Minibinder variants against hemagglutinin from Enterobacterales

Target sequence: MGEFFKQSGFGGQMKTNSQKTNQIFQGQSVYQAKGTVGDHIAKGDKYYLDGLHKDHIEVFDSKGKVKAVLNLDGSYNDSKTANAIKEGRRLPK

Starting binder sequence: DEDDDDDEIDDLFDAIILALFDLHSLAIANASGGDAELIEDAFNELYNQLYDEQDRVKRARRRARRQ

In silico complex, binder last:
């Protein structure tokens, strides 16, 4: 997460709008958006950087229901999002 | 399900946390340089307290329901 936040562009926008939570999921810190970031992250959404390949961001609503999977540039990943929704992925509370 | 009962608690704390984010943005927008750092520190502490309190309330409710 630190290297992603140091990048210009989407990573930097997320850094300025992220509040680190006390939650760890799949070995990654969970963050909560303090404001809207791009087209797919709204204030209150929670997210983490994929721990396995670190090549996408999994986004959940504040209640932990999956909303989207984003590429690191902020673009919507259609196939990964469809799979996450079909699986009913949930961030535990 | 037990998680459904937690949704009400989560809704209340979500509303409080979202309001805290709004207050933080307003306070930072109006702060002078030295005040901005103090405001940031205070809001980080409040956020952490709210997050920990939410977890504490949810655990207490789960214990009561098992009684």
């Amino acid at each position: 997460m630190g290297e992603f936040f140091k990048q210009s562009g989407f990573g930097g926008q997320m850094k300025t709008n992220s509040q680190k939570t006390n939650q760890i999921f799949q070995g990654q810190s969970v963050y909560q958006a303090k404001g809207t970031v791009g087209d797919h992250i709204a204030k209150g959404d929670k997210y983490y950087l994929d721990g396995l390949h670190k090549d996408h961001i999994e986004v959940f609503d504040s209640k932990g229901k999956v909303k989207a999977v984003l590429n690191l540039d902020g673009s919507y990943n259609d196939s990964k999002t469809a799979n996450a929704i079909k699986e009913g992925r949930r961030l535990p509370k | 399900d037990e998680d459904d009962d937690d949704d009400e608690i989560d809704d209340l704390f979500d509303a409080i946390i979202l309001a805290l984010f709004d207050l933080h943005s307003l306070a930072i927008a109006n702060a002078s340089g030295g005040d901005a750092e103090l405001i940031e520190d205070a809001f980080n502490e409040l956020y952490n307290q709210l997050y920990d309190e939410q977890d504490r309330v949810k655990r207490a409710r789960r214990r009561a329901r098992r009684q």

Every structure and every effect on binding described here is computed, not measured.

The first variant swaps binder Leu18 to Ile and Phe21 to Leu, both on helix 1. Leu18 rests against target Lys43, and Phe21 lies across target Gln19, Gln32, Lys34 and Lys43. The change seems to hurt predicted binding, so the starting design remains the reference, the best design so far. The variant cannot be placed reliably on the target. Leucine may be too small to replace the ring, though the branching of Ile18 could also matter.

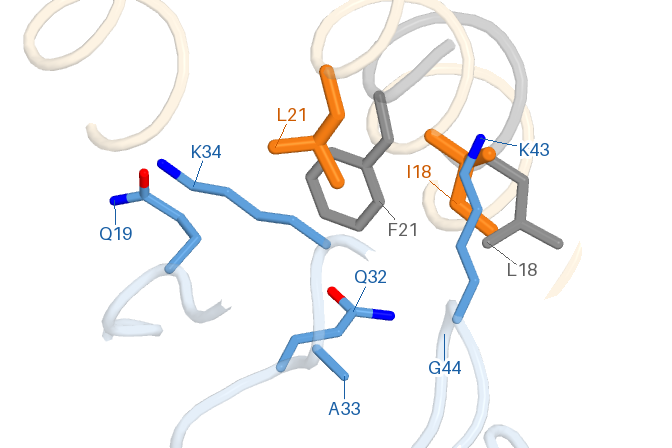
Binder Phe21 to Leu and Leu18 to Ile near target Gln19, Gln32, Lys34 and Lys43, with old side chains gray, new ones orange and target residues blue. Each close-up shows one of several predicted models, with close polar atoms joined by dashes; the text follows the consensus of the predictions, so the two can differ.

On binder helix 2, Tyr47 goes to Leu and Tyr51 to Lys. Tyr47 touches target Gln19 and Thr21 and hydrogen-bonds to Gln32, while Tyr51 touches target Thr21 and Asn22 and hydrogen-bonds to Gln23. Applied to the reference, the pair is predicted to disfavor binding. No dependable bound arrangement emerges. Tyrosine offers both a flat ring and a hydroxyl, which probably suits this polar patch.

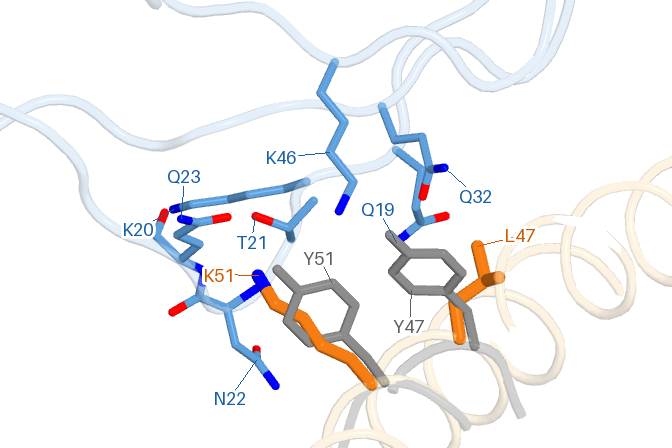
Binder Tyr47 to Leu and Tyr51 to Lys, overlaid on the reference pose near target Gln19, Thr21, Asn22 and Gln32.

Three helix 1 swaps come together: Asp7 to Gln, Leu18 to Phe and Asp22 to Ser. Asp7 has no lasting partner, Leu18 leans on target Lys43, and Asp22 forms a salt bridge with that lysine. The swaps render the binder less potent in the prediction. Its placement is uncertain. Losing the salt bridge is a plausible cause, but the three effects cannot be separated.

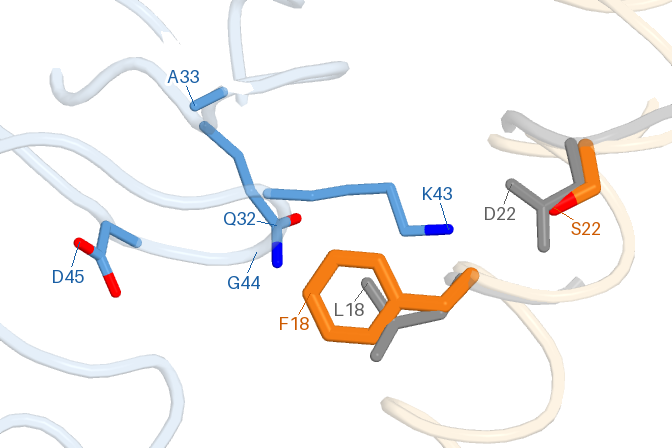
Binder Leu18 to Phe and Asp22 to Ser, overlaid on the reference pose near target Lys43 and Gly44.

Binder Asp22 to Tyr and Tyr51 to Glu replace the acid paired with target Lys43 and the ring over target Thr21 and Asn22. This change seems to hurt modelled binding. The binder finds no convincing position, perhaps because each helix gives up an anchor at once.

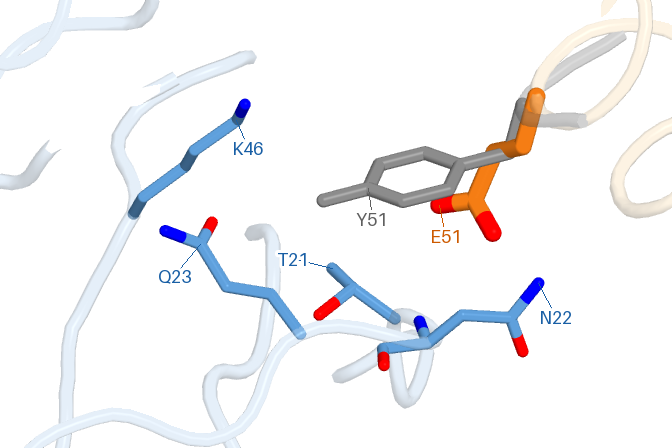
Binder Tyr51 to Glu, overlaid on the reference pose near target Thr21, Asn22, Gln23 and Lys46.

Next are binder Phe21 to Gln and, on helix 2, Lys58 to Arg. Phe21 covers the target patch around Gln32, whereas Lys58 only grazes target Lys93. Applied to the reference, these swaps are expected to disfavor binding. The new contacts cannot be read with confidence. Since arginine preserves the charge at 58, the missing ring is the likelier cause.

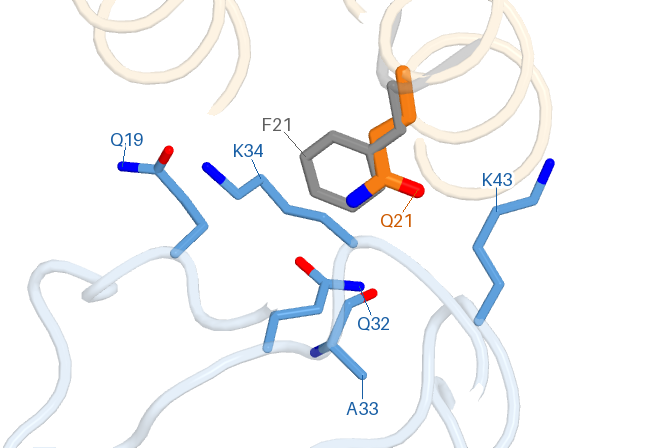
Binder Phe21 to Gln, overlaid on the reference pose near target Gln19, Gln32, Lys34 and Lys43.

Binder Asn48 to Gln and Lys58 to Tyr both lie on helix 2. Asn48 brushes target Gln19 and Asn22, and Lys58 just reaches target Lys93. The pair renders the binder more potent in the prediction, and this variant becomes the reference. Gln48 still only brushes target Asn22, but Tyr58 settles against target Lys93, which also gains a salt bridge from binder Asp10. Binder Tyr51 now touches target Gln19, drops its bond to target Gln23, and takes over the bond to target Gln32 from binder Tyr47. Replacing a positive charge beside a lysine with a ring plausibly helps, although neither swap is tested alone.

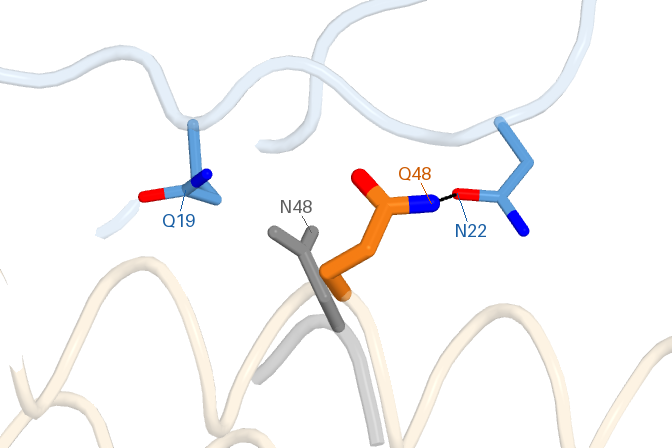
Binder Asn48 to Gln beside target Gln19 and Asn22.

The next variant combines binder Asp14 to Glu, Gln48 to Arg and Tyr51 to Lys. Asp14, on helix 1, hydrogen-bonds to target Ser62, Gln48 skims target Asn22, and Tyr51 engages target Gln19, Thr21, Asn22 and Gln32. The change seems to hurt predicted binding. Glu14 keeps the hydrogen bond, Arg48 holds no contact, and Lys51 sits near target Lys46. Lost packing and charge repulsion probably outweigh the contacts that binder Glu40 and Tyr47 regain.

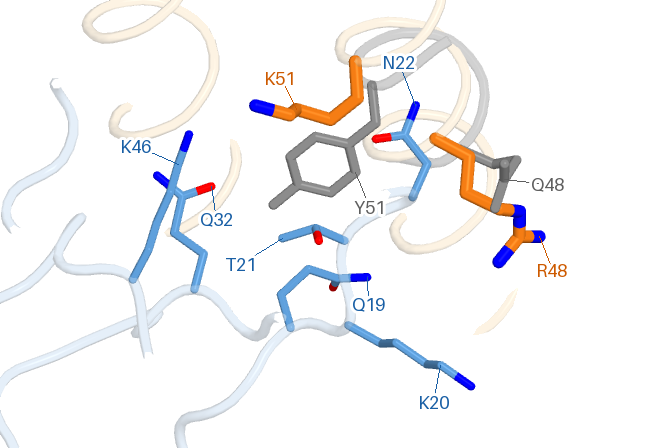
Binder Tyr51 to Lys and Gln48 to Arg near target Gln19, Thr21, Asn22 and Lys46.

Binder Tyr51 to Lys is now paired with Asp14 to Ser, altering the same ring and the same partner of target Ser62. Applied to the reference, the pair disfavors computed binding. Ser14 scarcely reaches that serine. Lys51 lies against target Asn22 but is again near target Lys46, and binder Asp10 and Arg62 lose contacts with target Lys63 and Lys93, respectively. Every variant with Lys51 has fared worse, which suggests a poor fit, though other swaps always accompany it.

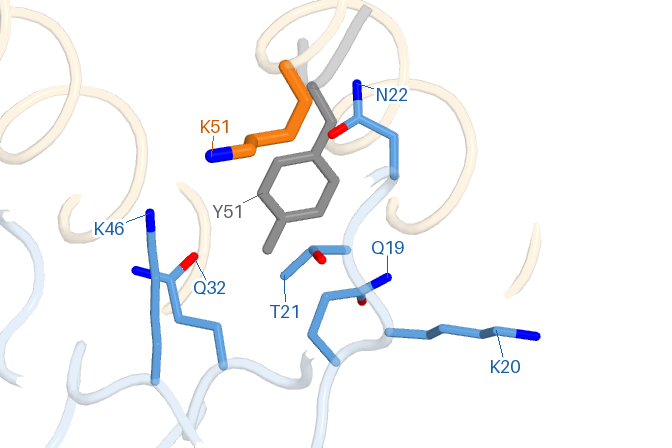
Binder Tyr51 to Lys near target Thr21, Asn22, Gln32 and Lys46.

On helix 1, Asp11 goes to Leu, Phe21 to Thr and Asp22 to Leu. The two acids form salt bridges with target Lys63 and Lys43, and the ring covers target Gln19, Gln32 and Lys34. These swaps render the binder far less potent in the prediction. No trustworthy pose results. Removing two charge pairs along with the ring likely strips this helix of much of its hold.

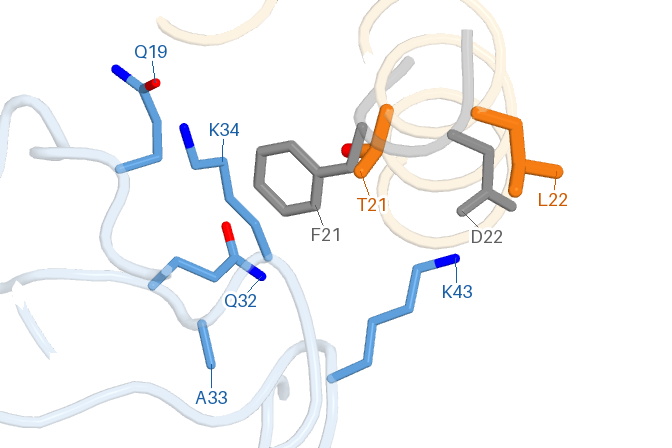
Binder Phe21 to Thr and Asp22 to Leu, overlaid on the reference pose near target Gln19, Gln32, Lys34 and Lys43.

Binder Asp10 to Arg and Ile17 to Pro also fall on helix 1. Asp10 lies against target Lys63 and pairs with Lys93, while Ile17 grazes target Gln32. The change seems to hurt modelled binding. Arg10 touches target Lys93 without a salt bridge, and binder Asp14 leaves target Ser62 to pair with that lysine. Pro17 keeps the faint contact. The charge reversal could be responsible, as could proline's tendency to disrupt a helix.

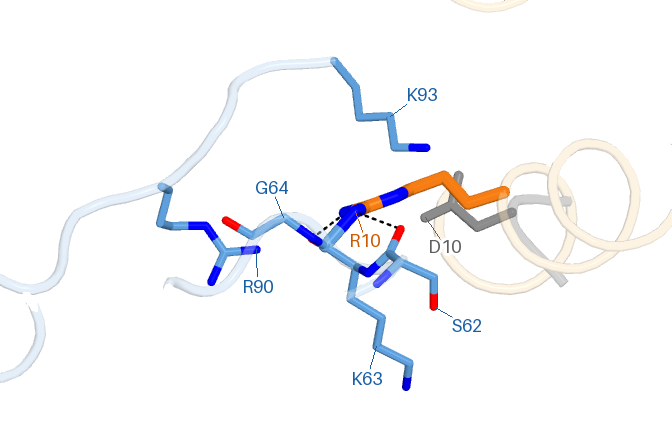
Binder Asp10 to Arg near target Ser62, Lys63 and Lys93.

Binder Gln48 to Asn restores a starting residue and comes with Asp52 to Tyr, also on helix 2. Gln48 lightly touches target Asn22, and Asp52 hydrogen-bonds to it. Applied to the reference, the pair is predicted to disfavor binding. Asn48 keeps the light touch, but Tyr52 finds no stable partner. Binder Tyr51 loses target Gln19 and Gln32, with the Gln32 bond returning to binder Tyr47. The lost bond at 52 may explain the result, or Gln48 may help position Tyr51.

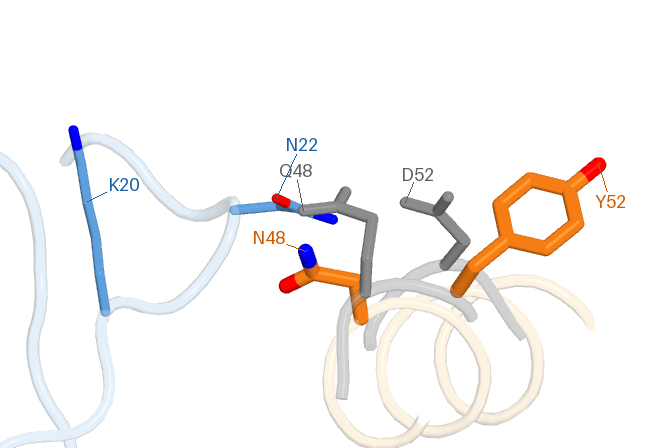
Binder Gln48 to Asn and Asp52 to Tyr beside target Lys20 and Asn22.

Back on helix 1, Asp11 goes to Trp and His24 to Asp. Asp11 pairs with target Lys63, and His24 hardly meets target Lys34. The swaps render the binder neither more nor less potent in the prediction, and the reference stays. Trp11 makes no lasting contact, Asp24 forms a salt bridge with target Lys34, and binder Asp7 takes up the pairing with target Lys63. The gains and the loss may roughly cancel.

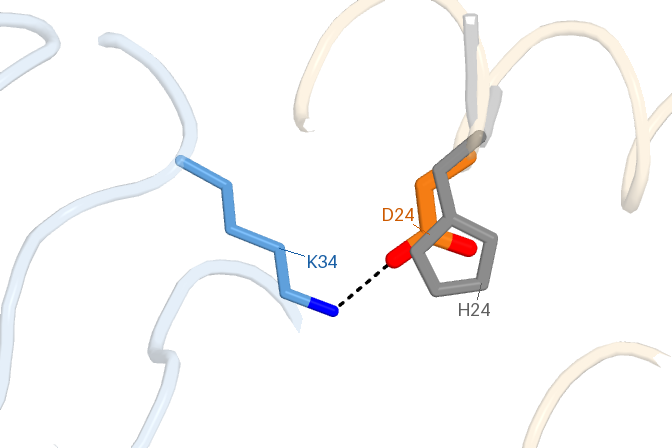
Binder His24 to Asp beside target Lys34.

Binder His24 to Glu is tried alone, again replacing the marginal contact with target Lys34. The change seems to help predicted binding and is carried into the reference. Glu24 forms a salt bridge with that lysine. In addition, binder Leu18 reaches target Gly44, binder Asn44 hydrogen-bonds to target Gln19, and binder Gln48 bonds to the backbone of target Lys20. Here the gain belongs to one swap, probably because the new charge pair seats both helices more closely.

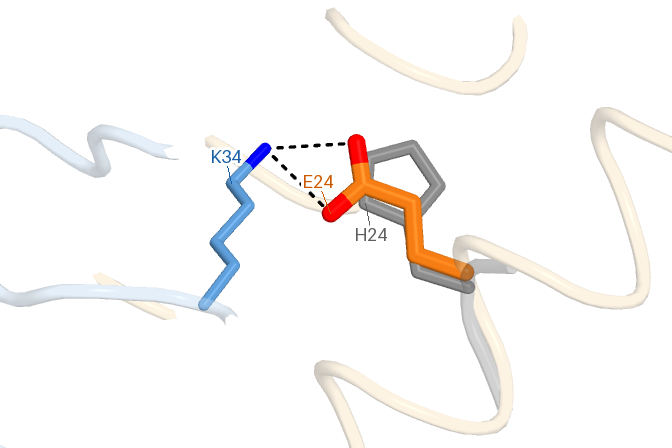
Binder His24 to Glu beside target Lys34.

Binder Leu18 to Asn comes with Glu24 to Ser. Leu18 rests on target Lys43 and Gly44 and has a backbone hydrogen bond to that lysine, while Glu24 pairs with target Lys34. Applied to the reference, the swaps disfavor computed binding. Asn18 keeps target Lys43 but loses Gly44, Ser24 has no steady partner, and binder Asn44 releases target Gln19. This undoes much of what came with Glu24, which likely explains the decline, though a polar residue at 18 may add to it.

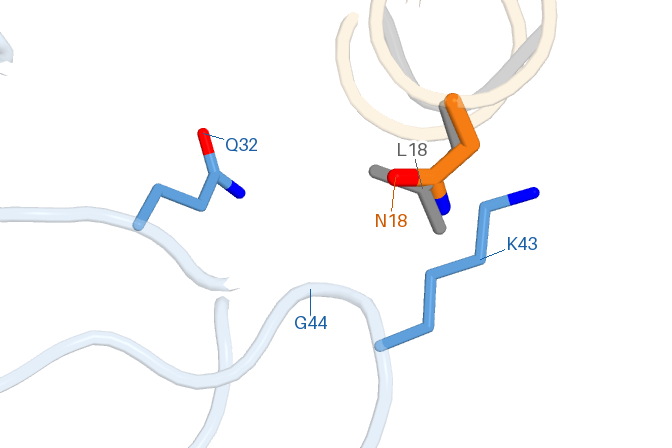
Binder Leu18 to Asn near target Gln32, Lys43 and Gly44.

Another helix 1 variant carries Asp3 to Glu, Leu18 to Phe and Ile28 to Lys. Of the old residues, only Leu18 consistently touches the target, at Lys43 and Gly44. The set leaves the binder's expected potency about the same and is not kept. Phe18 reproduces the leucine's contacts, Glu3 stays unengaged, and Lys28 brings a positive charge near target Lys34. That repulsion could mask a benefit from the ring, or all three swaps could be close to neutral.

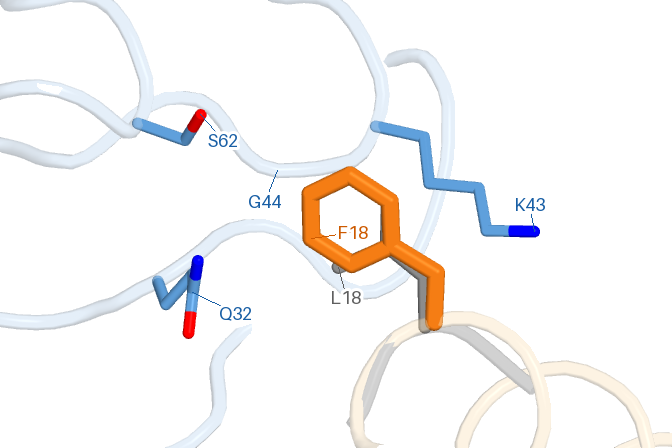
Binder Leu18 to Phe near target Gln32, Lys43, Gly44 and Ser62.

Binder Leu18 to Phe is then combined with Asp1 to Ser, in the N-terminal loop, and Asp4 to Ala, on helix 1. Asp1 brushes target Arg90, Asp4 has no regular partner, and Leu18 sits on target Lys43 and Gly44. The change seems to help modelled binding, and the variant becomes the reference. Ser1 and Ala4 make no stable contacts, and Phe18 covers the same two target residues without the backbone hydrogen bond. These contacts do not explain the gain, and Phe18, which also appears in a worse and a neutral variant, cannot be given the credit.

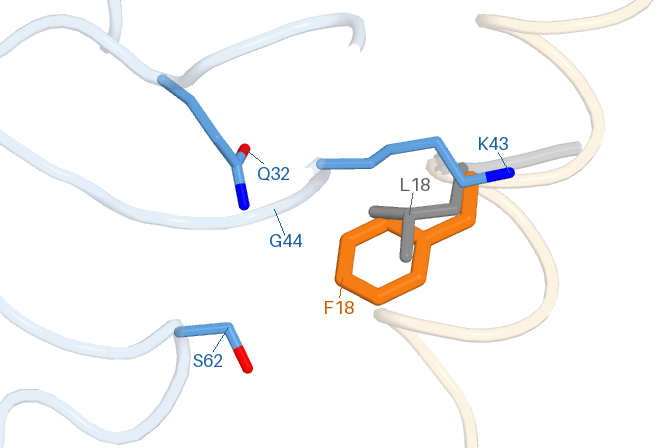
Binder Leu18 to Phe, with target Gln32, Lys43, Gly44 and Ser62 around it.

Binder Asp14 to Glu and Tyr47 to Leu alter the hydrogen-bond partner of target Ser62 and a ring resting on target Gln19. Applied to the reference, the pair is predicted to disfavor binding. Both new residues keep those contacts, but binder Asp7 loses a backbone hydrogen bond to target Lys63. The longer acid may nudge helix 1, or leucine may cover the glutamine less well.

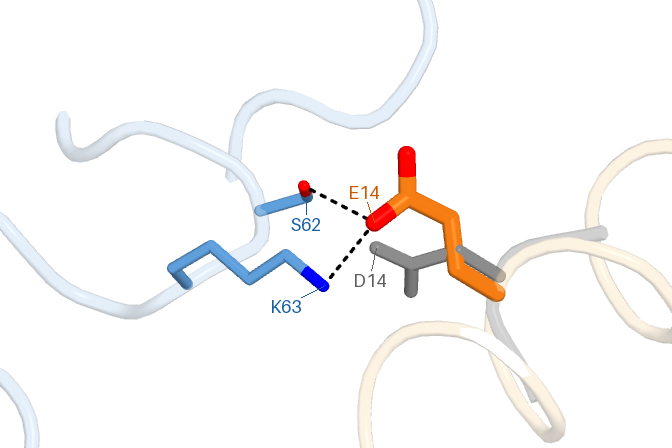
Binder Asp14 to Glu beside target Ser62 and Lys63.

Binder Asn44 to Ser shortens a helix 2 side chain that hydrogen-bonds to target Gln19. The swap renders the binder neither more nor less potent in the prediction, so the reference keeps Asn44. Ser44 bonds to the same glutamine, and binder Phe21 picks up target Lys43. Either small polar residue appears to serve here.

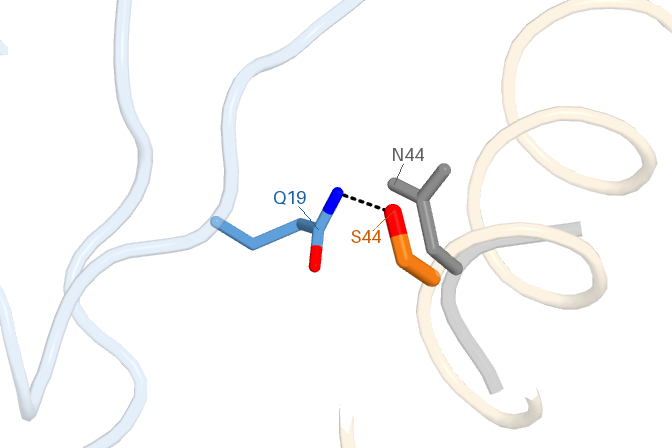
Binder Asn44 to Ser beside target Gln19.

The best design overall carries Asp1 to Ser, Asp4 to Ala, Leu18 to Phe, His24 to Glu, Asn48 to Gln and Lys58 to Tyr. Its predicted binding is far better than that of the start, and its interface is modelled with confidence.

Final binder sequence: SEDADDDEIDDLFDAIIFALFDLESLAIANASGGDAELIEDAFNELYQQLYDEQDRVYRARRRARRQ

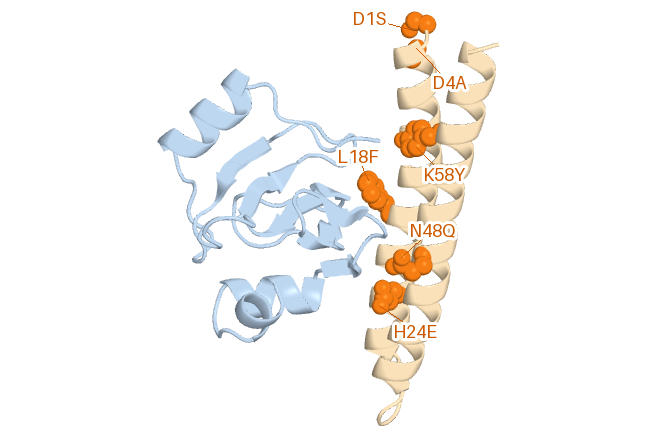
The whole final complex, with the target pale blue, the binder pale orange and side chains that differ from the start as orange spheres.

The predictions favor a binder that meets this target's lysines with acids along helix 1. Binder Asp10, Asp11, Asp22 and Glu24 pair with target Lys93, Lys63, Lys43 and Lys34, respectively, and Glu24 is the one gain traced to a single swap. They also favor aromatic rings at binder positions 21, 47 and 51, over the target surface around Gln19, Thr21 and Gln32. Binder Tyr58 against target Lys93 and a large nonpolar residue at 18 against target Lys43 and Gly44 fit as well, though the evidence for all these packing positions comes from combined swaps. Polar side chains complete the modelled interface: binder Asp14 to target Ser62, Gln48 to the backbone of target Lys20, Asp52 and Asp55 to target Asn22, and Asn or Ser at 44 to target Gln19.

The predictions argue against positive charge at binder positions 10 and 51, which lie beside target lysines, and against proline within helix 1. They also disfavor trading the central rings for nonaromatic side chains, above all when salt bridges are removed at the same time.